Nanobody design against a DUF2750 domain-containing protein

This site on a DUF2750 domain-containing protein mixes negative charge with aromatic and aliphatic side chains, spread over helices and strands. A binder has to cover the nonpolar parts while accommodating the many glutamates, which are costly to strip of water.

Target sequence: MSQESESYYEGCEERYGAFIDAVAESREVWILVNEGGAFLKIYAEEEDFEYLPVWPDSDSAAQYAQGESGLVPHSVALPEFMKRWVEGLTQDKLEVGVWPGEDGSVWVLSPEELKAELTEVLSGF

Starting nanobody: QVQLQESGGGLVQAGGSLRLSCAASGSPVRHYVVTWYRQAPGKQREWVATMMLGNPIEYASSVEGRFTLSRDNAKNTVYLQMNSLKPEDTAVYYCNLRGPRGDYWGQGTQVTVSS

A model of the two together, with the target as the first chain:
């Protein structure tokens, strides 16, 4: 039963897959924004990079915020994300972190890699 | 396409140390779940250690306290520092990177610990 390596990353892989499936269906990507409209970014200090956390739905984003004052879920339409956000994040040297877990685990990839994955899934149907 | 090159294996006496390297090209290693496995002749592949961004590193109980996994993003390389080596650590050690598009494996590096 042990938490040998497969169980260690399994939750993160499941959240990534569920995120891709949910976004392909809903055509929305969820983020967190503050009252001034600025989106949440996470700085991974030891790794020296920043990422935009994203969620498959409002509830998941809200759960991450845990009622933290000033952070609310905000949806980005998938066409806008694929065009404007991917380009902007790339220019700002931001990566994307998919559905950070309660244990702190998060799958991180470039905006272009995420776009490629979503494009492939959408073109399959 | 990600390519991996393991290195650093060799022959060492019991109690000694080795540092294995897994150098990647084609994508940053931080985008992957990094796992070391080992396989001794005639035995099943054994999980050794796993690293994922934002998580404590996990080790198999047989190596915990003796092995340390680390990442150098500037060199795009993962290291497995192996201390207090025992004959039962003898195996080919493999680096694996698991991402959304599948797994990538290195060729393996032989570690032999003499008694």
């Amino acid at each position: 039963m042990s938490q040998e390596s497969e169980s260690y990353y399994e939750g993160c892989e499941e959240r990534y897959g569920a995120f891709i499936d949910a976004v392909a269906e809903s055509r929305e990507v969820w983020i967190l924004v503050n009252e001034g409209g600025a989106f949440l970014k996470i700085y991974a200090e030891e790794e020296d990079f920043e990422y935009l956390p994203v969620w498959p739905d409002s509830d998941s984003a809200a759960q991450y915020a845990q009622g933290e004052s000033g952070l609310v879920p905000h949806s980005v339409a998938l066409p806008e994300f694929m065009k404007r956000w991917v380009e902007g994040l790339t220019q700002d040297k931001l990566e994307v972190g998919v559905w950070p877990g309660e244990d702190g685990s998060v799958w991180v990839l470039s905006p272009e890699e995420l776009k490629a994955e979503l494009t492939e899934v959408l073109s399959g149907f | 396409q990600v390519q991996l090159q393991e290195s650093g294996g060799g022959l060492v006496q019991a109690g000694g140390s080795l540092r294995l390297s897994c150098a990647a090209s084609g994508s940053p290693v931080r985008h992957y779940v990094v796992t070391w496995y080992r396989q001794a002749p005639g035995k099943q592949r054994e999980w050794v250690a796993t690293m994922m961004l934002g998580n404590p590193i996990e080790y198999a109980s047989s190596v915990e306290g003796r092995f340390t996994l680390s990442r150098d993003n500037a060199k795009n390389t993962v290291y497995l520092q192996m201390n207090s080596l025992k004959p039962e650590d003898t195996a080919v050690y493999y680096c694996n990177l698991r991402g959304p598009r599948g797994d990538y494996w290195g060729q393996g590096t032989q570690v032999t610990v003499s008694s």

Structures are computed, and so is every judgment that a swap strengthens, weakens or preserves binding; nothing here is measured. Numbering runs sequentially along each chain, without an antibody scheme. Each variant makes one swap in the nanobody and is compared with the incumbent, the best design so far.

R101F replaces a CDR3 arginine that forms a salt bridge with target E117. When it is introduced, predicted binding holds steady, and the starting design stays. The phenylalanine lies against target L109 and E113, which may offset the lost ion pair and a few contacts lost elsewhere.

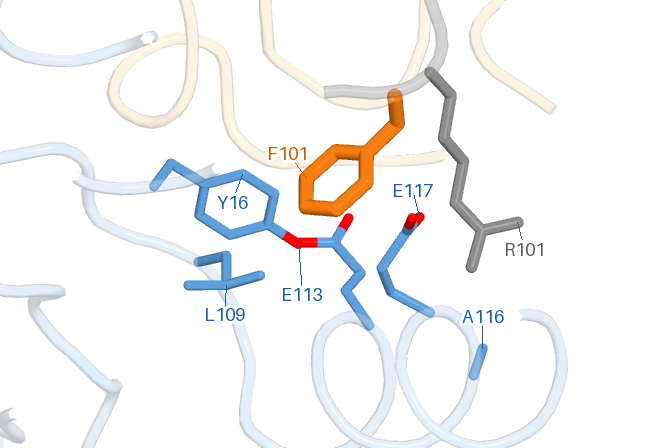
R101F near target L109, E113 and E117, with the old side chain gray, the new one orange and target residues blue. These views use one predicted model apiece and draw its polar contacts as dashes; the discussion ignores those that don't recur across predictions.

N55F changes a CDR2 asparagine that touches target Y8 and S105. The variant shows improved predicted binding and becomes the incumbent. The ring rests on E4, S5 and Y8 of the target's first helix, plausibly burying more surface. The pose also shifts, bringing nanobody W47 and T50 against target M1 and breaking the hydrogen bond from nanobody Y37 to target E6, so the effect may not be purely local.

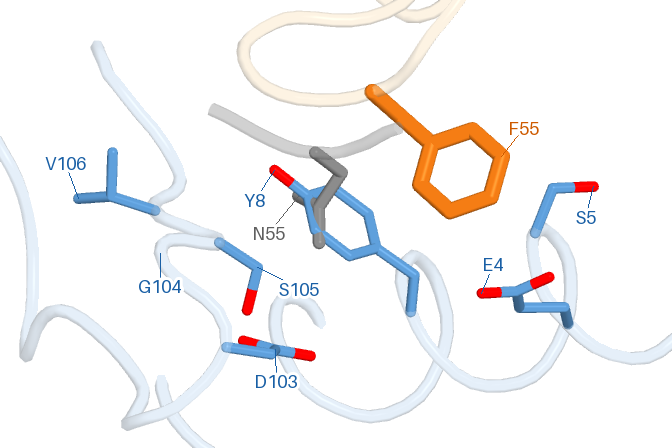
N55F with target E4, S5, Y8 and S105.

G54F adds a side chain to the neighboring glycine, whose backbone hydrogen-bonds to target Y8. Modelled binding improves, and the swap is carried forward. The backbone bond survives, and the ring meets target A44, F49 and V106. It probably covers a nonpolar patch that glycine leaves bare.

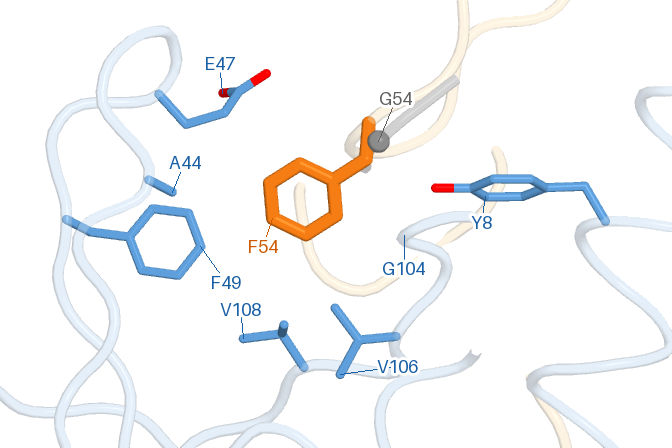
G54F with target Y8, A44, F49 and V106.

M52Q puts an amide in place of a CDR2 methionine lying against target S5, Y8 and Y9. For this variant, predicted affinity is about the same, so methionine stays. Glutamine keeps the Y8 contact and hydrogen-bonds to the side chain and backbone of target S5, perhaps compensating for the missing Y9 contact.

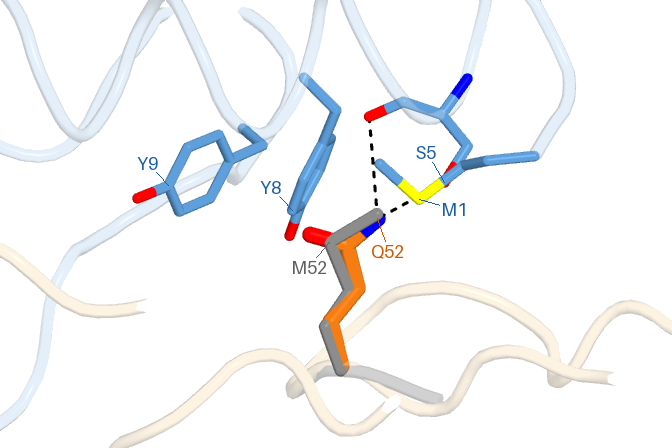
M52Q with target S5, Y8 and Y9.

S27A removes the CDR1 hydroxyl that hydrogen-bonds to target E113. According to the model, it likely has little effect on binding, and it is not adopted. Alanine only grazes E113, suggesting that this bond is worth little more than the bonds both partners could make with water.

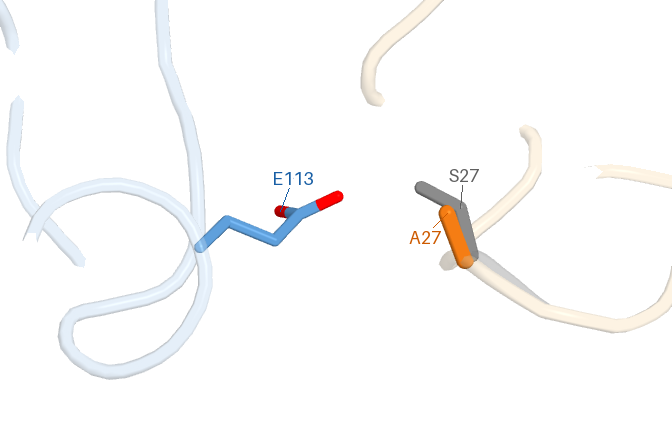
S27A beside target E113.

F54I substitutes a branched aliphatic chain for the ring that contacts target A44, F49 and V106. It counts as a heavy loss in predicted binding. The backbone bond to target Y8 remains, but the ring's contacts vanish, and nanobody M52 leaves target Y9. Hydrophobicity alone seems insufficient without the ring's reach and flat shape.

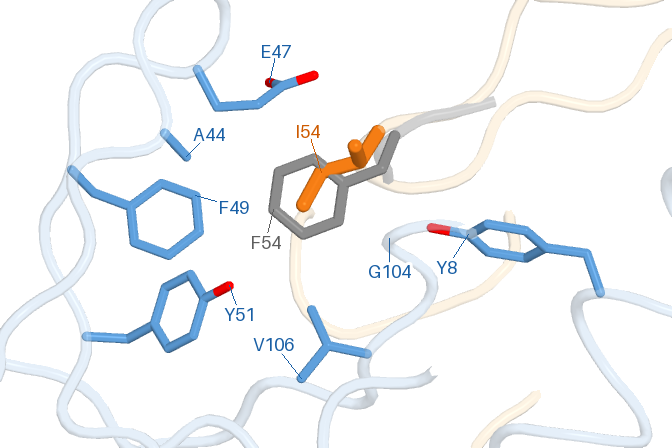
F54I with target Y8, A44, F49 and V106.

P100V replaces a CDR3 proline that sits against target Y16 and W107. When it enters the incumbent, computed binding is essentially unchanged, and proline stays. Valine touches the same aromatic residues, so proline's rigidity appears unnecessary.

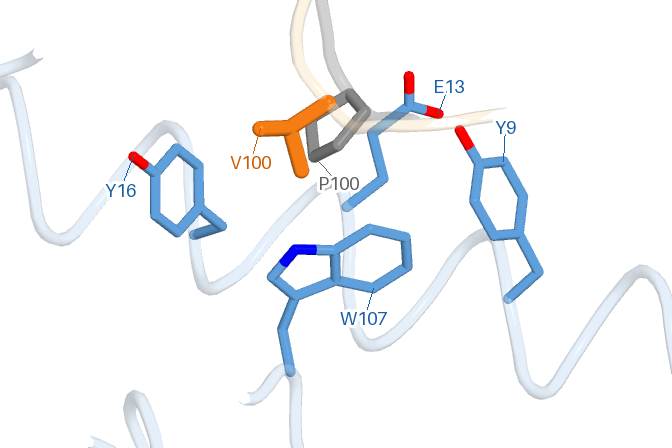
P100V with target Y16 and W107.

M52E places a carboxylate where methionine touches target S5, Y8 and Y9. The variant shows sharply reduced predicted binding. Glutamate makes only a hydrogen bond to target S5, while nanobody F54 loses its backbone bond to target Y8 and its contact with target F49. Since the similarly shaped glutamine is tolerated, the likely problem is negative charge against an acidic helix.

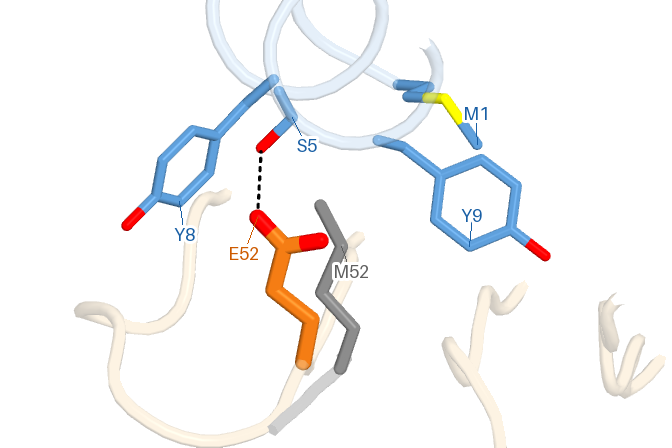
M52E with target S5, Y8 and Y9.

R98K alters a CDR3 arginine that, in the incumbent, pairs with target E6 and leans on target Y9. Modelled binding holds steady, and arginine is retained. Lysine keeps the Y9 contact but not the salt bridge, and nanobody R101 also parts from target E117. These particular ion pairs seem to contribute little.

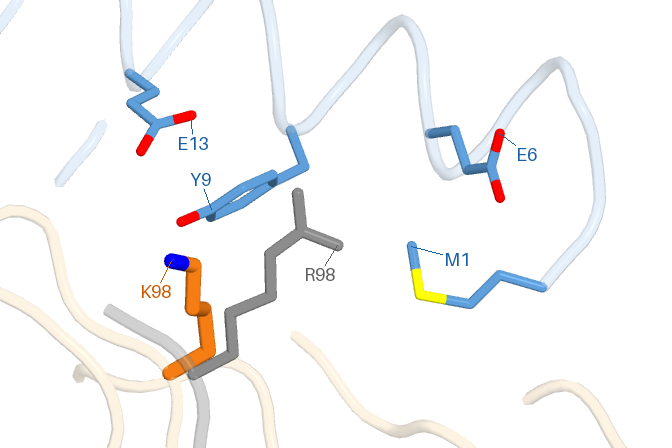
R98K with target E6, Y9 and E13.

F54N trades the ring on target A44, F49 and V106 for a small amide. For this variant, predicted affinity declines. Asparagine hydrogen-bonds to the backbone of target G104, which apparently cannot replace the ring's contacts and the lost backbone bond to target Y8. The new bond may be why it suffers less than isoleucine.

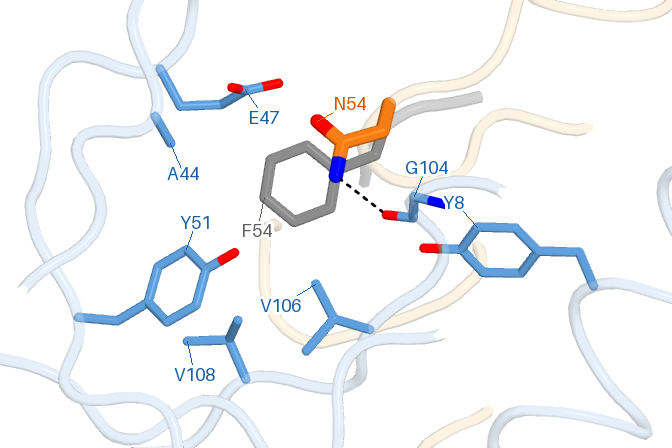
F54N with target Y8, A44, G104 and V106.

P100Y puts a large aromatic residue in place of the proline touching target Y16 and W107. The model indicates that it likely enhances binding, and it joins N55F and G54F in the incumbent. Tyrosine keeps those partners and extends to target E13, G17 and E117. Given the valine result, the gain probably comes from this wider coverage rather than from removing proline.

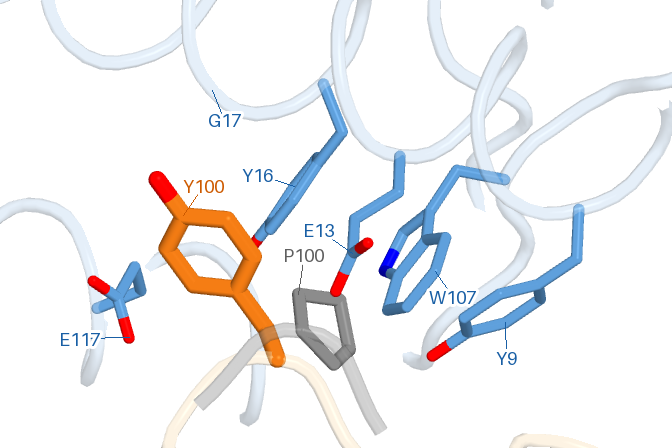
P100Y with target E13, Y16, G17, W107 and E117.

P28A changes a CDR1 proline that only brushes target E113. It rates as neutral for predicted binding and is not kept. Alanine makes equally little contact, consistent with a position at the rim of the interface.

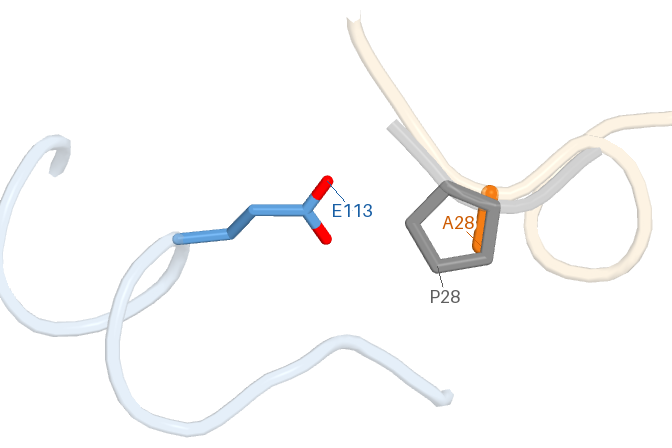
P28A beside target E113.

M52W enlarges the methionine, which now contacts target M1 as well as S5, Y8 and Y9. When it is introduced, predicted binding falls steeply. Tryptophan touches target Y8, Y9 and C12 but gives up M1 and S5, and nanobody F54 loses its backbone bond to target Y8. The rigid indole may be too bulky to let CDR2 seat properly.

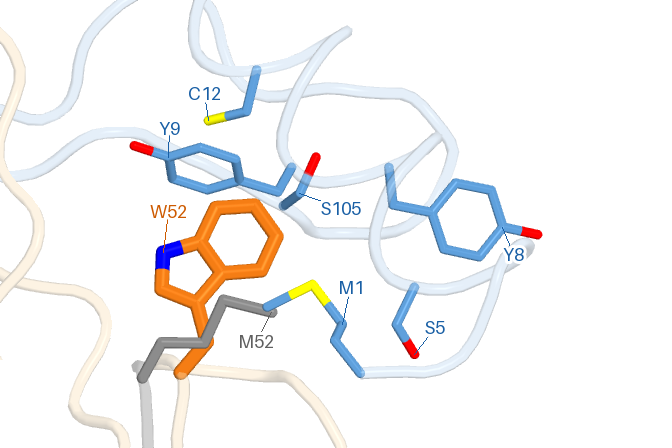
M52W with target M1, S5, Y8, Y9 and C12.

F54E substitutes glutamate for the ring, whose target neighbors in this incumbent are A44, E47, F49 and V106. The variant shows greatly reduced computed binding. Only the backbone bond to target Y8 remains. A carboxylate is probably a poor match for a nonpolar patch bordered by acidic residues.

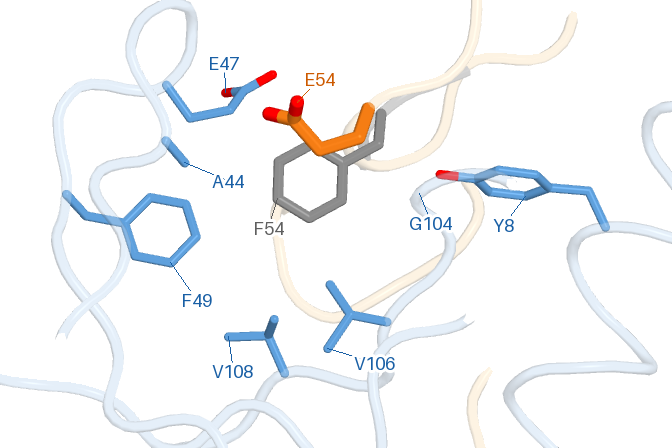
F54E with target Y8, A44, E47, F49 and V106.

F54D puts the shorter acid in place of the same ring on target A44, E47, F49 and V106. Predicted binding deteriorates severely. Aspartate keeps the backbone bond, loses the ring's contacts and comes close to the like charge of target E46. Repulsion may explain why it fares worse than its neutral counterpart, asparagine.

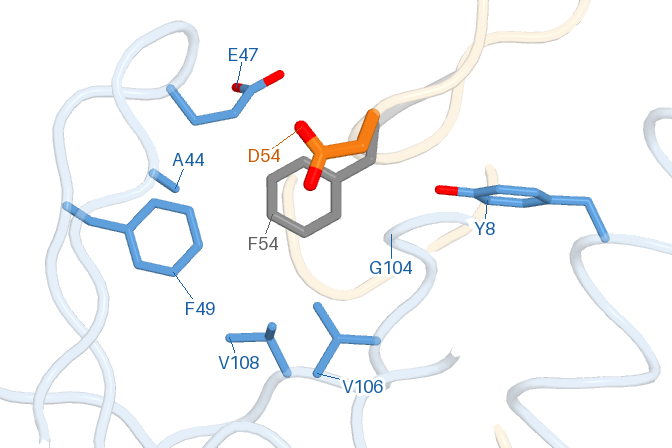
F54D with target Y8, A44, E47, F49 and V106.

M52L exchanges the methionine on target M1, S5, Y8 and Y9 for a branched residue of similar size. For this variant, modelled affinity holds steady, and the incumbent stands. Leucine keeps all those partners except S5, while nanobody V33 takes over from W47 in touching target M1. Moderate size without charge appears to be enough here.

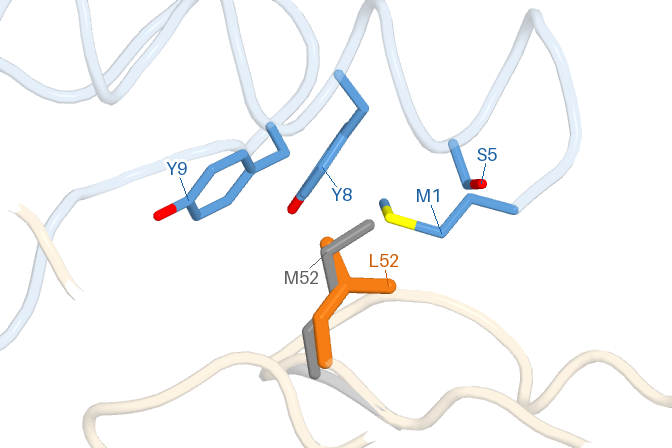
M52L with target M1, S5, Y8 and Y9.

S27G deletes the side chain that hydrogen-bonds to target E113. By the model's account, it likely leaves binding about the same, so serine stays. Glycine scarcely reaches E113, which, as with alanine, suggests that the bond is dispensable.

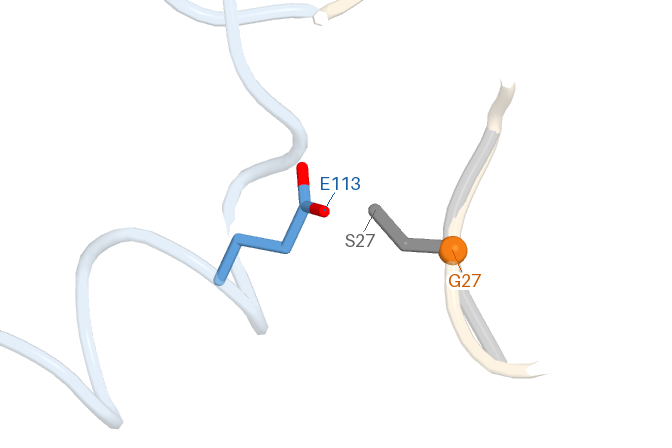
S27G beside target E113.

The best design overall carries G54F, N55F and P100Y. It is predicted to bind far better than the starting nanobody, and its modelled interface is a confident one.

Final nanobody: QVQLQESGGGLVQAGGSLRLSCAASGSPVRHYVVTWYRQAPGKQREWVATMMLFFPIEYASSVEGRFTLSRDNAKNTVYLQMNSLKPEDTAVYYCNLRGYRGDYWGQGTQVTVSS

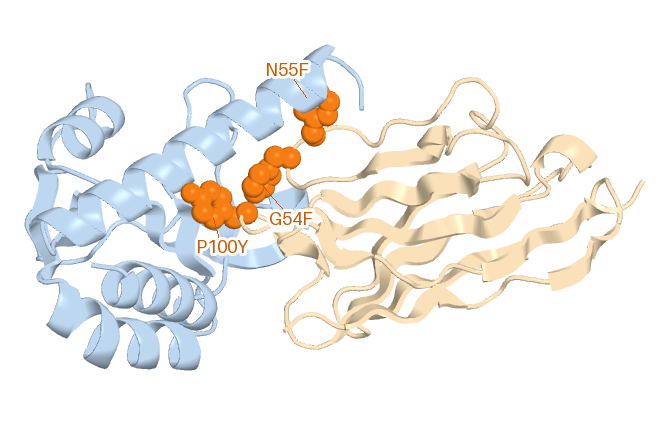
The final complex, with the target pale blue, the nanobody pale orange and side chains that differ from the start as orange spheres.

The predictions favor aromatic coverage of this target in CDR2 and CDR3. Nanobody position 54 does best with phenylalanine over target A44, F49 and V106, with its backbone bonded to target Y8. Position 55 favors phenylalanine along the first helix, and position 100 favors tyrosine reaching beyond target Y16 and W107. Position 52 accepts a medium-sized, uncharged side chain: methionine, leucine or glutamine.

The polar contacts tested matter less, and nanobody positions 27, 28, 98 and 101 tolerate the swaps tried. Nanobody R30, H31, L53, E58 and R71 also contact the target but are never varied, so their importance is unknown. The predictions argue against acids at 52 or 54, tryptophan at 52, and isoleucine or asparagine in place of the ring at 54.